The starting design was an 82-residue minibinder, modelled with two helices lying against its target, a core-binding (CB) domain-containing protein from Bacillales.

Target: MTKKTGLFDVNIDLDSIIVISEQAVTQRNNSKTIDEASVIIIQQMTASGYRPRTIKDYETILRNFKKVQDVQYLSDITLNTIYGWLEQMPVSNQTKLTRLKVLKSFLSKCFNNGWYESKFWQTITVKVDKQVKNGADEQDI

Starting binder: SDLEEEIEEAEELIRKIEKLLKILEKLLKSFGQFPQFREIRRKIRRQIRKLERQKRILEAKLKDFKKKLKKEKKKKKKKKSS

The two are predicted to dock like this:
Amino acid sequence: MTKKTGLFDVNIDLDSIIVISEQAVTQRNNSKTIDEASVIIIQQMTASGYRPRTIKDYETILRNFKKVQDVQYLSDITLNTIYGWLEQMPVSNQTKLTRLKVLKSFLSKCFNNGWYESKFWQTITVKVDKQVKNGADEQDI
Amino acid sequence: SDLEEEIEEAEELIRKIEKLLKILEKLLKSFGQFPQFREIRRKIRRQIRKLERQKRILEAKLKDFKKKLKKEKKKKKKKKSS
């Protein structure tokens, strides 16, 4: 189909704009935020009788993760953002492991709600150089 | 070709581009600066830059056509008075 524009070297590619707009809207609409997920999971934990201290641990870790990684969505929680979060912590590896376990517990509950297709976080580890032989912390490698 | 028709066509295309720019800019602002949206933000910005370039080309040519139209109207006035 040939249409004479007669107008200059202007060619508006509407198909590309429509495709990009549809991709963007779909990506935006299908994203559940960490805050939305947290509200649902905290409600489930409260109904199941979890201690308030345990719930507060979840809230503290999620707040820190969102702040440090500057993220909003469950889709923002990835291998890369979890490792980035761990890397920036100015704490011992034992503390990193403890905080990671809290995050993994939250993510497992997200998985049980059907918000993730896989438990990708299970492969993430933090090396802790514990003294098994003599019990001395100076042996941290 | 009729300059008045080409001027009207250019003005219509500029209005169409401005409408598309508003849609794309609103869509771009709906995303944060998060890594998972980097690729879609870059695609939107590329389209915005293309449209802005096309608008500038049309505006420059529209200015030239309006200048030519004024010259044609002046020539017709001189011939009518002779």

The binder's first helix lined up Leu13, Ile17, Leu20, Leu27 and Phe31 along the target, from Leu7 to Arg28. Its second ran back over the target's Gln27, Ile20, Val10 and Phe8. All structures and outcomes here were computed, and none was measured. Each variant was compared with the reference, the best design up to then.

## Variant 1

Leu27→Phe + Phe65→Met changed a leucine resting on the target's Ser21 and Ala24, and a phenylalanine with no lasting contact. The pair was predicted to be neutral and was not kept. Its placement was too uncertain to assign contacts.

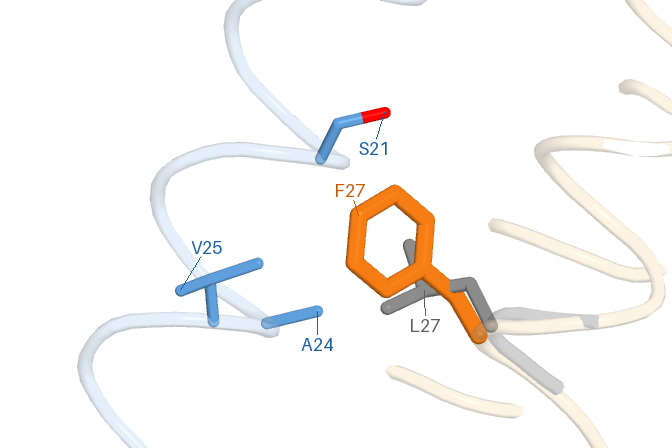
Leu27→Phe, overlaid on the reference pose near target Ser21, Ala24 and Val25, with the old side chain gray, the new one orange and target residues blue. Each close-up shows one of several predicted models, with close polar atoms joined by dashes; only those that persist from model to model count as bonds in the text.

## Variant 2

Asp2→Glu lengthened a first-helix side chain that had no regular partner on the target. The variant scored level with the reference, which stayed. Glu2 kept the charge and likewise stood clear of the interface.

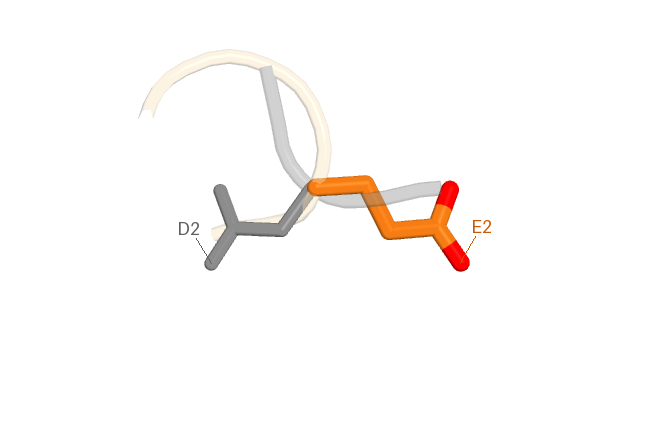
Asp2→Glu, with the old binder overlaid on the new pose and no target residue close enough to draw.

## Variant 3

In Glu6→Asp + Leu27→Glu, the first residue had grazed target Gly6 and Leu7, and the second had covered Ser21 and Ala24. The modelled interaction hardly changed, and neither replacement was retained. No reliable pose showed how the new charge was accommodated.

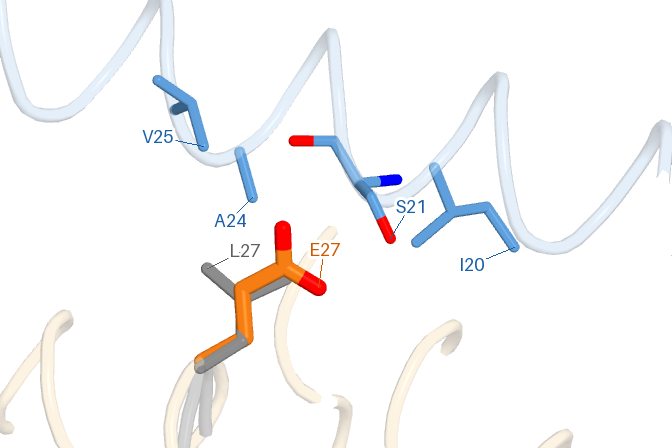
Leu27→Glu, overlaid on the reference pose near target Ile20, Ser21, Ala24 and Val25.

## Variant 4

Leu24→Phe + Ser30→Tyr enlarged two first-helix residues that had brushed the target, at Ile17 and Ser21 and at Arg28 respectively. This variant scored below the reference and was dropped. The rings may have lacked room, but the pose was too doubtful to tell.

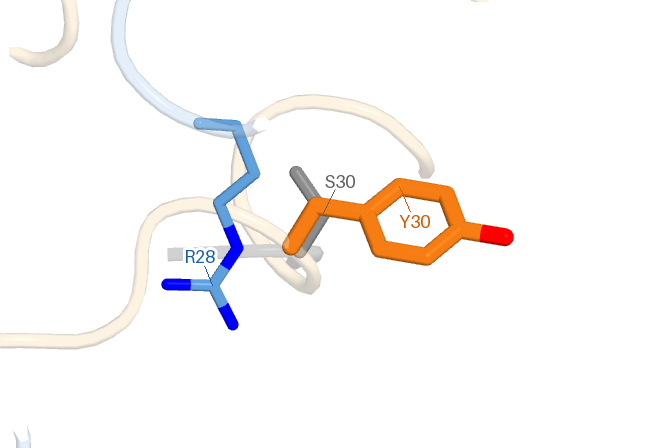
Ser30→Tyr, overlaid on the reference pose near target Arg28.

## Variant 5

Lys16→Phe + Pro35→Arg replaced a lysine that skimmed target Ile12 and Leu14, and a proline at the start of the second helix with no stable contact. The modelled interaction became much stronger, making this the reference.

Phe16 packed against both aliphatic residues. Arg35 hydrogen-bonded to the backbone of target Gly114 and Tyr116, lay against Glu117, and formed a main-chain bond with Trp115. In the adjoining binder loop, Gln33 bonded backbone to backbone with target Glu117, and Phe34 met Trp115. Proline lacks an amide hydrogen, so replacing it may have helped anchor this turn, although the two replacements' contributions could not be separated.

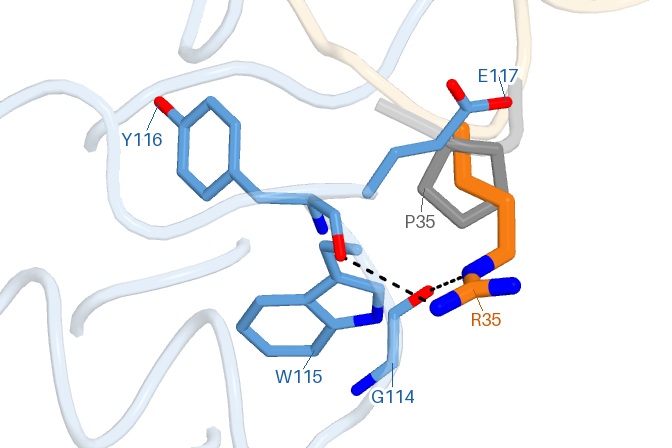
Pro35→Arg beside target Gly114, Trp115, Tyr116 and Glu117, with the old binder overlaid on the new pose.

## Variant 6

Leu20→Tyr altered the first-helix residue seated on target Leu14. It was predicted to be deleterious and was discarded. Tyr20 met target Ile17 instead, while binder Ile44 lost target Ile20 and Arg35 lost its bond to Tyr116. The larger side chain probably fitted this hydrophobic patch less well.

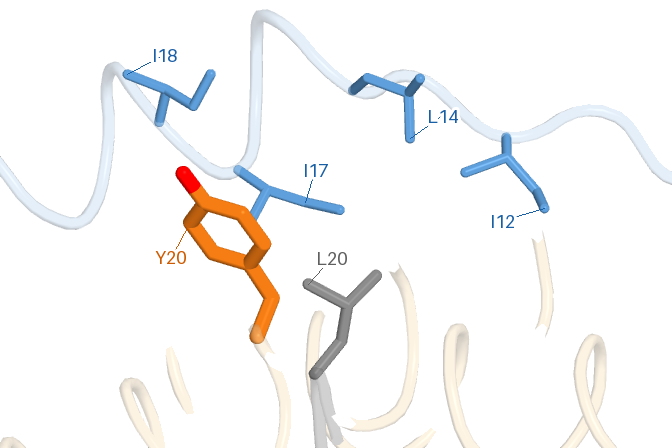
Leu20→Tyr among target Ile12, Leu14, Ile17 and Ile18.

## Variant 7

Leu24→Lys + Phe37→Tyr + Ile40→Gly changed three packing residues. On the target, the leucine had touched Ile17; the phenylalanine Gln27, Arg28, Ser31 and Ser75; and the isoleucine Ile20, Ala24 and Gln27. The variant scored far below the reference and was rejected. It had no dependable pose, but a charge against a nonpolar surface and a helix-loosening glycine were plausible costs.

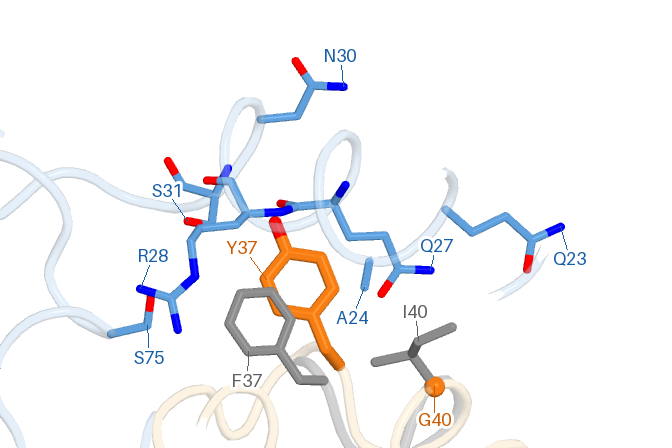
Phe37→Tyr and Ile40→Gly, overlaid on the reference pose near target Gln23, Ala24, Gln27, Arg28, Asn30, Ser31 and Ser75.

## Variant 8

Phe34→Ser + Ile40→Ser + Gln54→Phe affected three separate sites. Phe34 had nestled among target Leu74, Ser75, Trp115 and Tyr116, and Ile40 had covered Ile20, Ala24 and Gln27. Gln54 had touched target Val10 and bonded to the Asn11 backbone. The modelled interaction weakened sharply, so the reference stood. No trustworthy pose emerged, though the serines may have left hydrophobic surface uncovered.

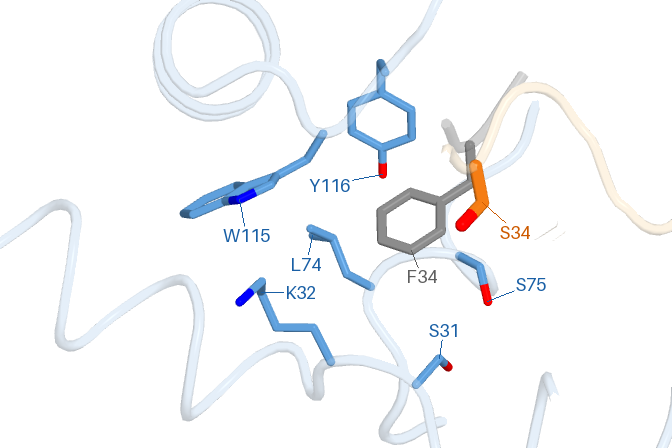
Phe34→Ser, overlaid on the reference pose near target Ser31, Lys32, Leu74, Ser75, Trp115 and Tyr116.

## Variant 9

Phe31→Leu + Ile44→Leu + Gln54→Glu replaced residues lying on target Ala24, Ile20 and Val10 respectively, the glutamine also bonding to Asn11. The combination was predicted to be beneficial and became the reference. Leu31 made only glancing contacts, Leu44 stayed on target Ile20, and Glu54 kept Val10 without the hydrogen bond. Binder Leu13 also reached target Val10. These shifts did not clearly explain the gain.

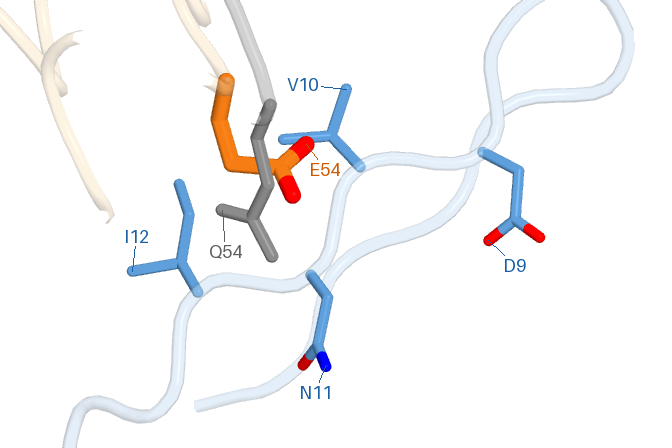
Gln54→Glu beside target Asp9, Val10, Asn11 and Ile12.

## Variant 10

Phe34→Val shrank the loop residue lodged among target Leu74, Ser75, Trp115 and Tyr116. The variant scored above the reference and succeeded it. Val34 retained all those partners except Trp115. A compact hydrophobic side chain may have let the loop settle more easily.

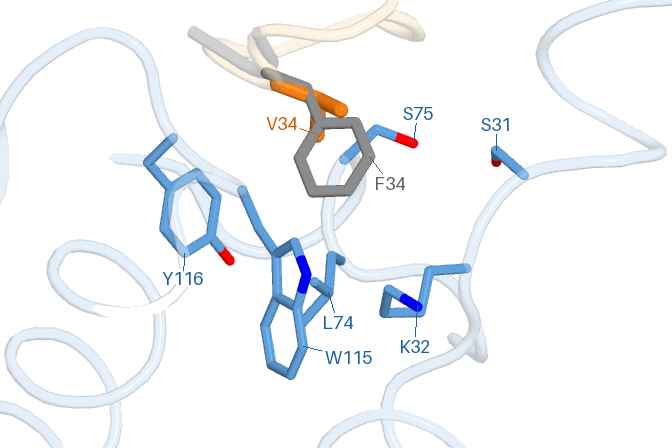
Phe34→Val near target Ser31, Lys32, Leu74, Ser75, Trp115 and Tyr116.

## Variant 11

Lys29→Asn removed a first-helix charge that had no persistent target contact. The predicted effect was neutral, and the lysine remained. Asn29 found no partner either, and binder Arg35 stopped packing against target Glu117 at no evident cost.

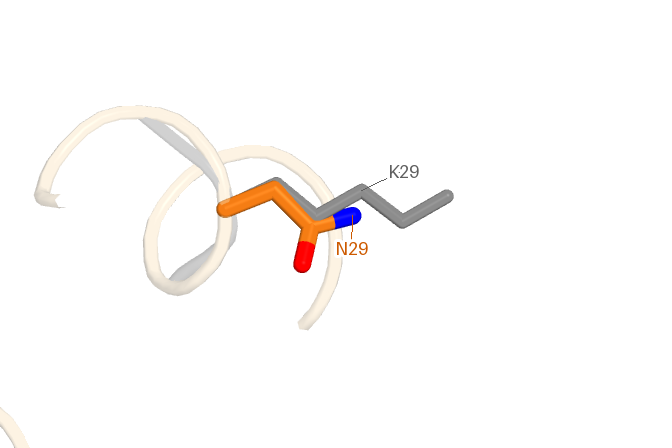
Lys29→Asn, with no target residue close enough to draw.

## Variant 12

Asp2→Glu + Gln36→Glu + Phe37→Asn combined the remote aspartate with two residues early in the second helix. Gln36 had lightly touched target Gln27 and Ser31, while Phe37 had leaned on Gln27, Arg28 and Ser31. The modelled interaction grew stronger, and all three were carried forward.

Glu36 bonded through its backbone to target Gln27, packed against Ser31 and hydrogen-bonded to the Lys32 backbone. Asn37 also bonded to target Gln27, and binder Lys43 to Gln23. Since Asp2→Glu alone had been neutral, the gain probably came from position 36, 37 or both, where polar groups suited a polar surface.

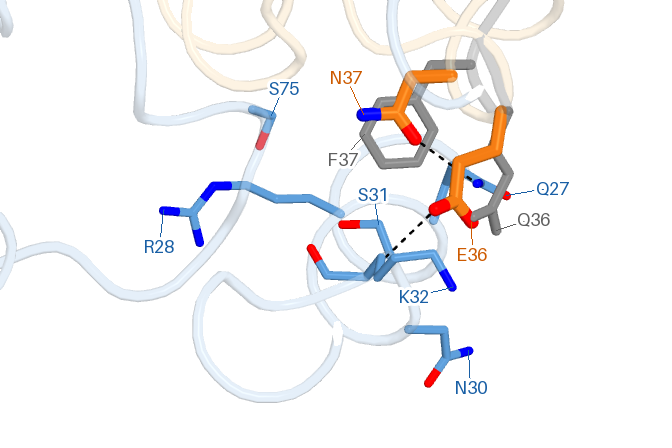
Phe37→Asn and Gln36→Glu near target Gln27, Arg28, Asn30, Ser31, Lys32 and Ser75.

## Variant 13

Glu36→Arg reversed the charge of the residue engaging target Gln27, Ser31 and Lys32. It scored below the reference and was set aside. Arg36 preserved only the backbone bond to Gln27. Unlike glutamate, its side chain could not accept a backbone amide's hydrogen bond, and target Lys32 may have repelled it.

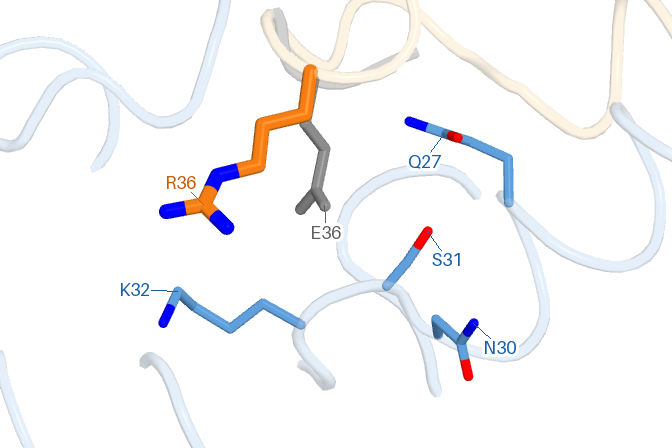
Glu36→Arg beside target Gln27, Asn30, Ser31 and Lys32.

## Variant 14

Leu20→Phe + Leu51→Ala changed one leucine on each helix, the first contacting target Leu14 and the second Ile12 and Ile17. The pair was predicted to be deleterious and was not adopted. Phe20 still reached Leu14, but Ala51 lost both partners. A gap there was a likely cause, though a ring at position 20 had been unfavorable before.

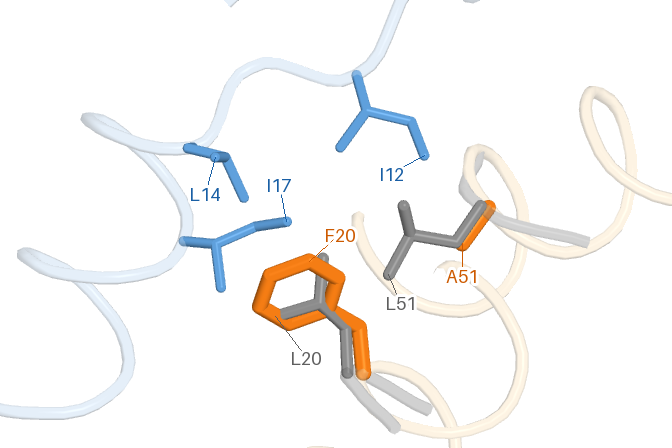
Leu20→Phe and Leu51→Ala around target Ile12, Leu14 and Ile17.

## Variant 15

Glu6→Asp + Phe16→Leu trimmed a glutamate at the fringe of target Phe8 and a ring lying against Lys3 and Leu14. The modelled interaction was about the same, leaving the reference in place. Asp6 packed against target Leu7, Leu16 merely grazed Ile12, and binder Leu20 gained target Ile17. The ring appeared dispensable, perhaps because other contacts compensated.

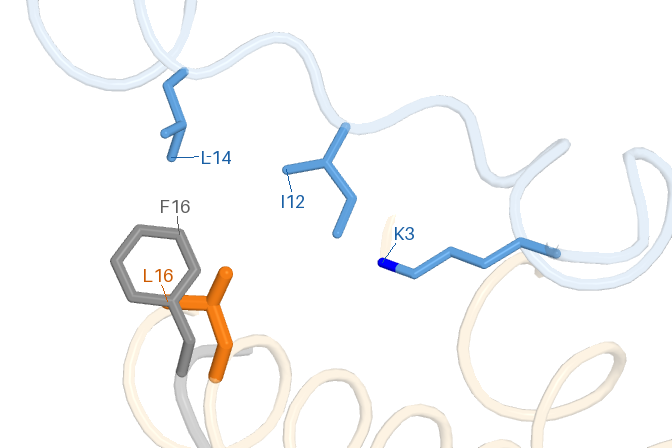
Phe16→Leu near target Lys3, Ile12 and Leu14.

## Variant 16

In Leu27→Phe + Ile40→Leu + Arg41→His, the leucine had touched target Ser21; the isoleucine Gln23, Ala24 and Gln27; and the arginine had formed a salt bridge with Glu117. The predicted effect was strongly deleterious, and the variant was abandoned.

Phe27 and Leu40 both widened their packing, but the shorter, mostly uncharged His41 lost its partner. Binder Ser30 and Glu36 also lost hydrogen bonds to target Ser75 and Lys32. The broken salt bridge or crowding around the turn could have been responsible.

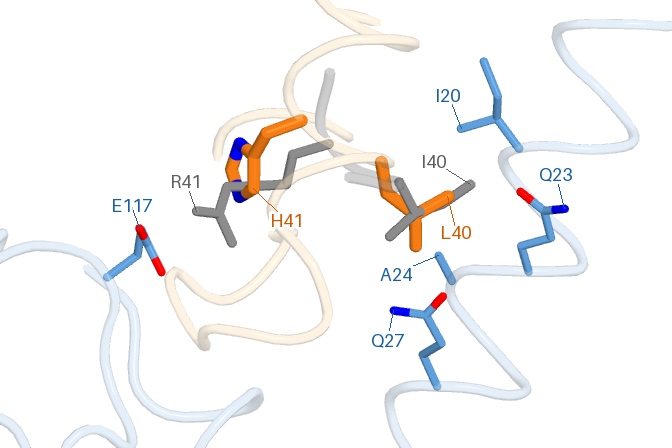
Ile40→Leu and Arg41→His near target Ile20, Gln23, Ala24, Gln27 and Glu117.

## The resulting design

Variant 12 was the best overall, scoring far above the start with a confidently predicted interface.

Final binder: SELEEEIEEAEELIRFIEKLLKILEKLLKSLGQVRENREIRRKLRRQIRKLEREKRILEAKLKDFKKKLKKEKKKKKKKKSS

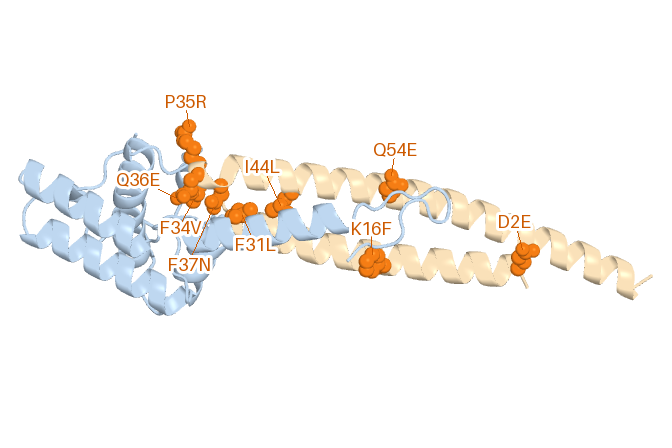
The final complex, with the target pale blue, the binder pale orange and side chains differing from the start as orange spheres.

The predictions favored hydrophobic cover for the target's Val10, Ile12, Leu14, Ile17 and Ile20, supplied by binder positions 13, 16, 17, 20, 24, 44, 51 and 58. Leucine was preferred at 20, and valine over phenylalanine at 34, against target Leu74 and Tyr116. Around the turn they favored polar partners: Arg35 for the target's 114–116 backbone, Glu36 for Lys32, Asn37 for Gln27, and Arg38 and Arg41 for Glu117.

The clearest things to avoid were tyrosine at binder position 20 and arginine at 36. Combinations that replaced Ile40, shortened Leu51 or removed Arg41 also scored lower, though individual blame remained uncertain. Every variant that replaced Ile40 fell far below its reference, making isoleucine the safest predicted choice against target Ala24 and Gln27.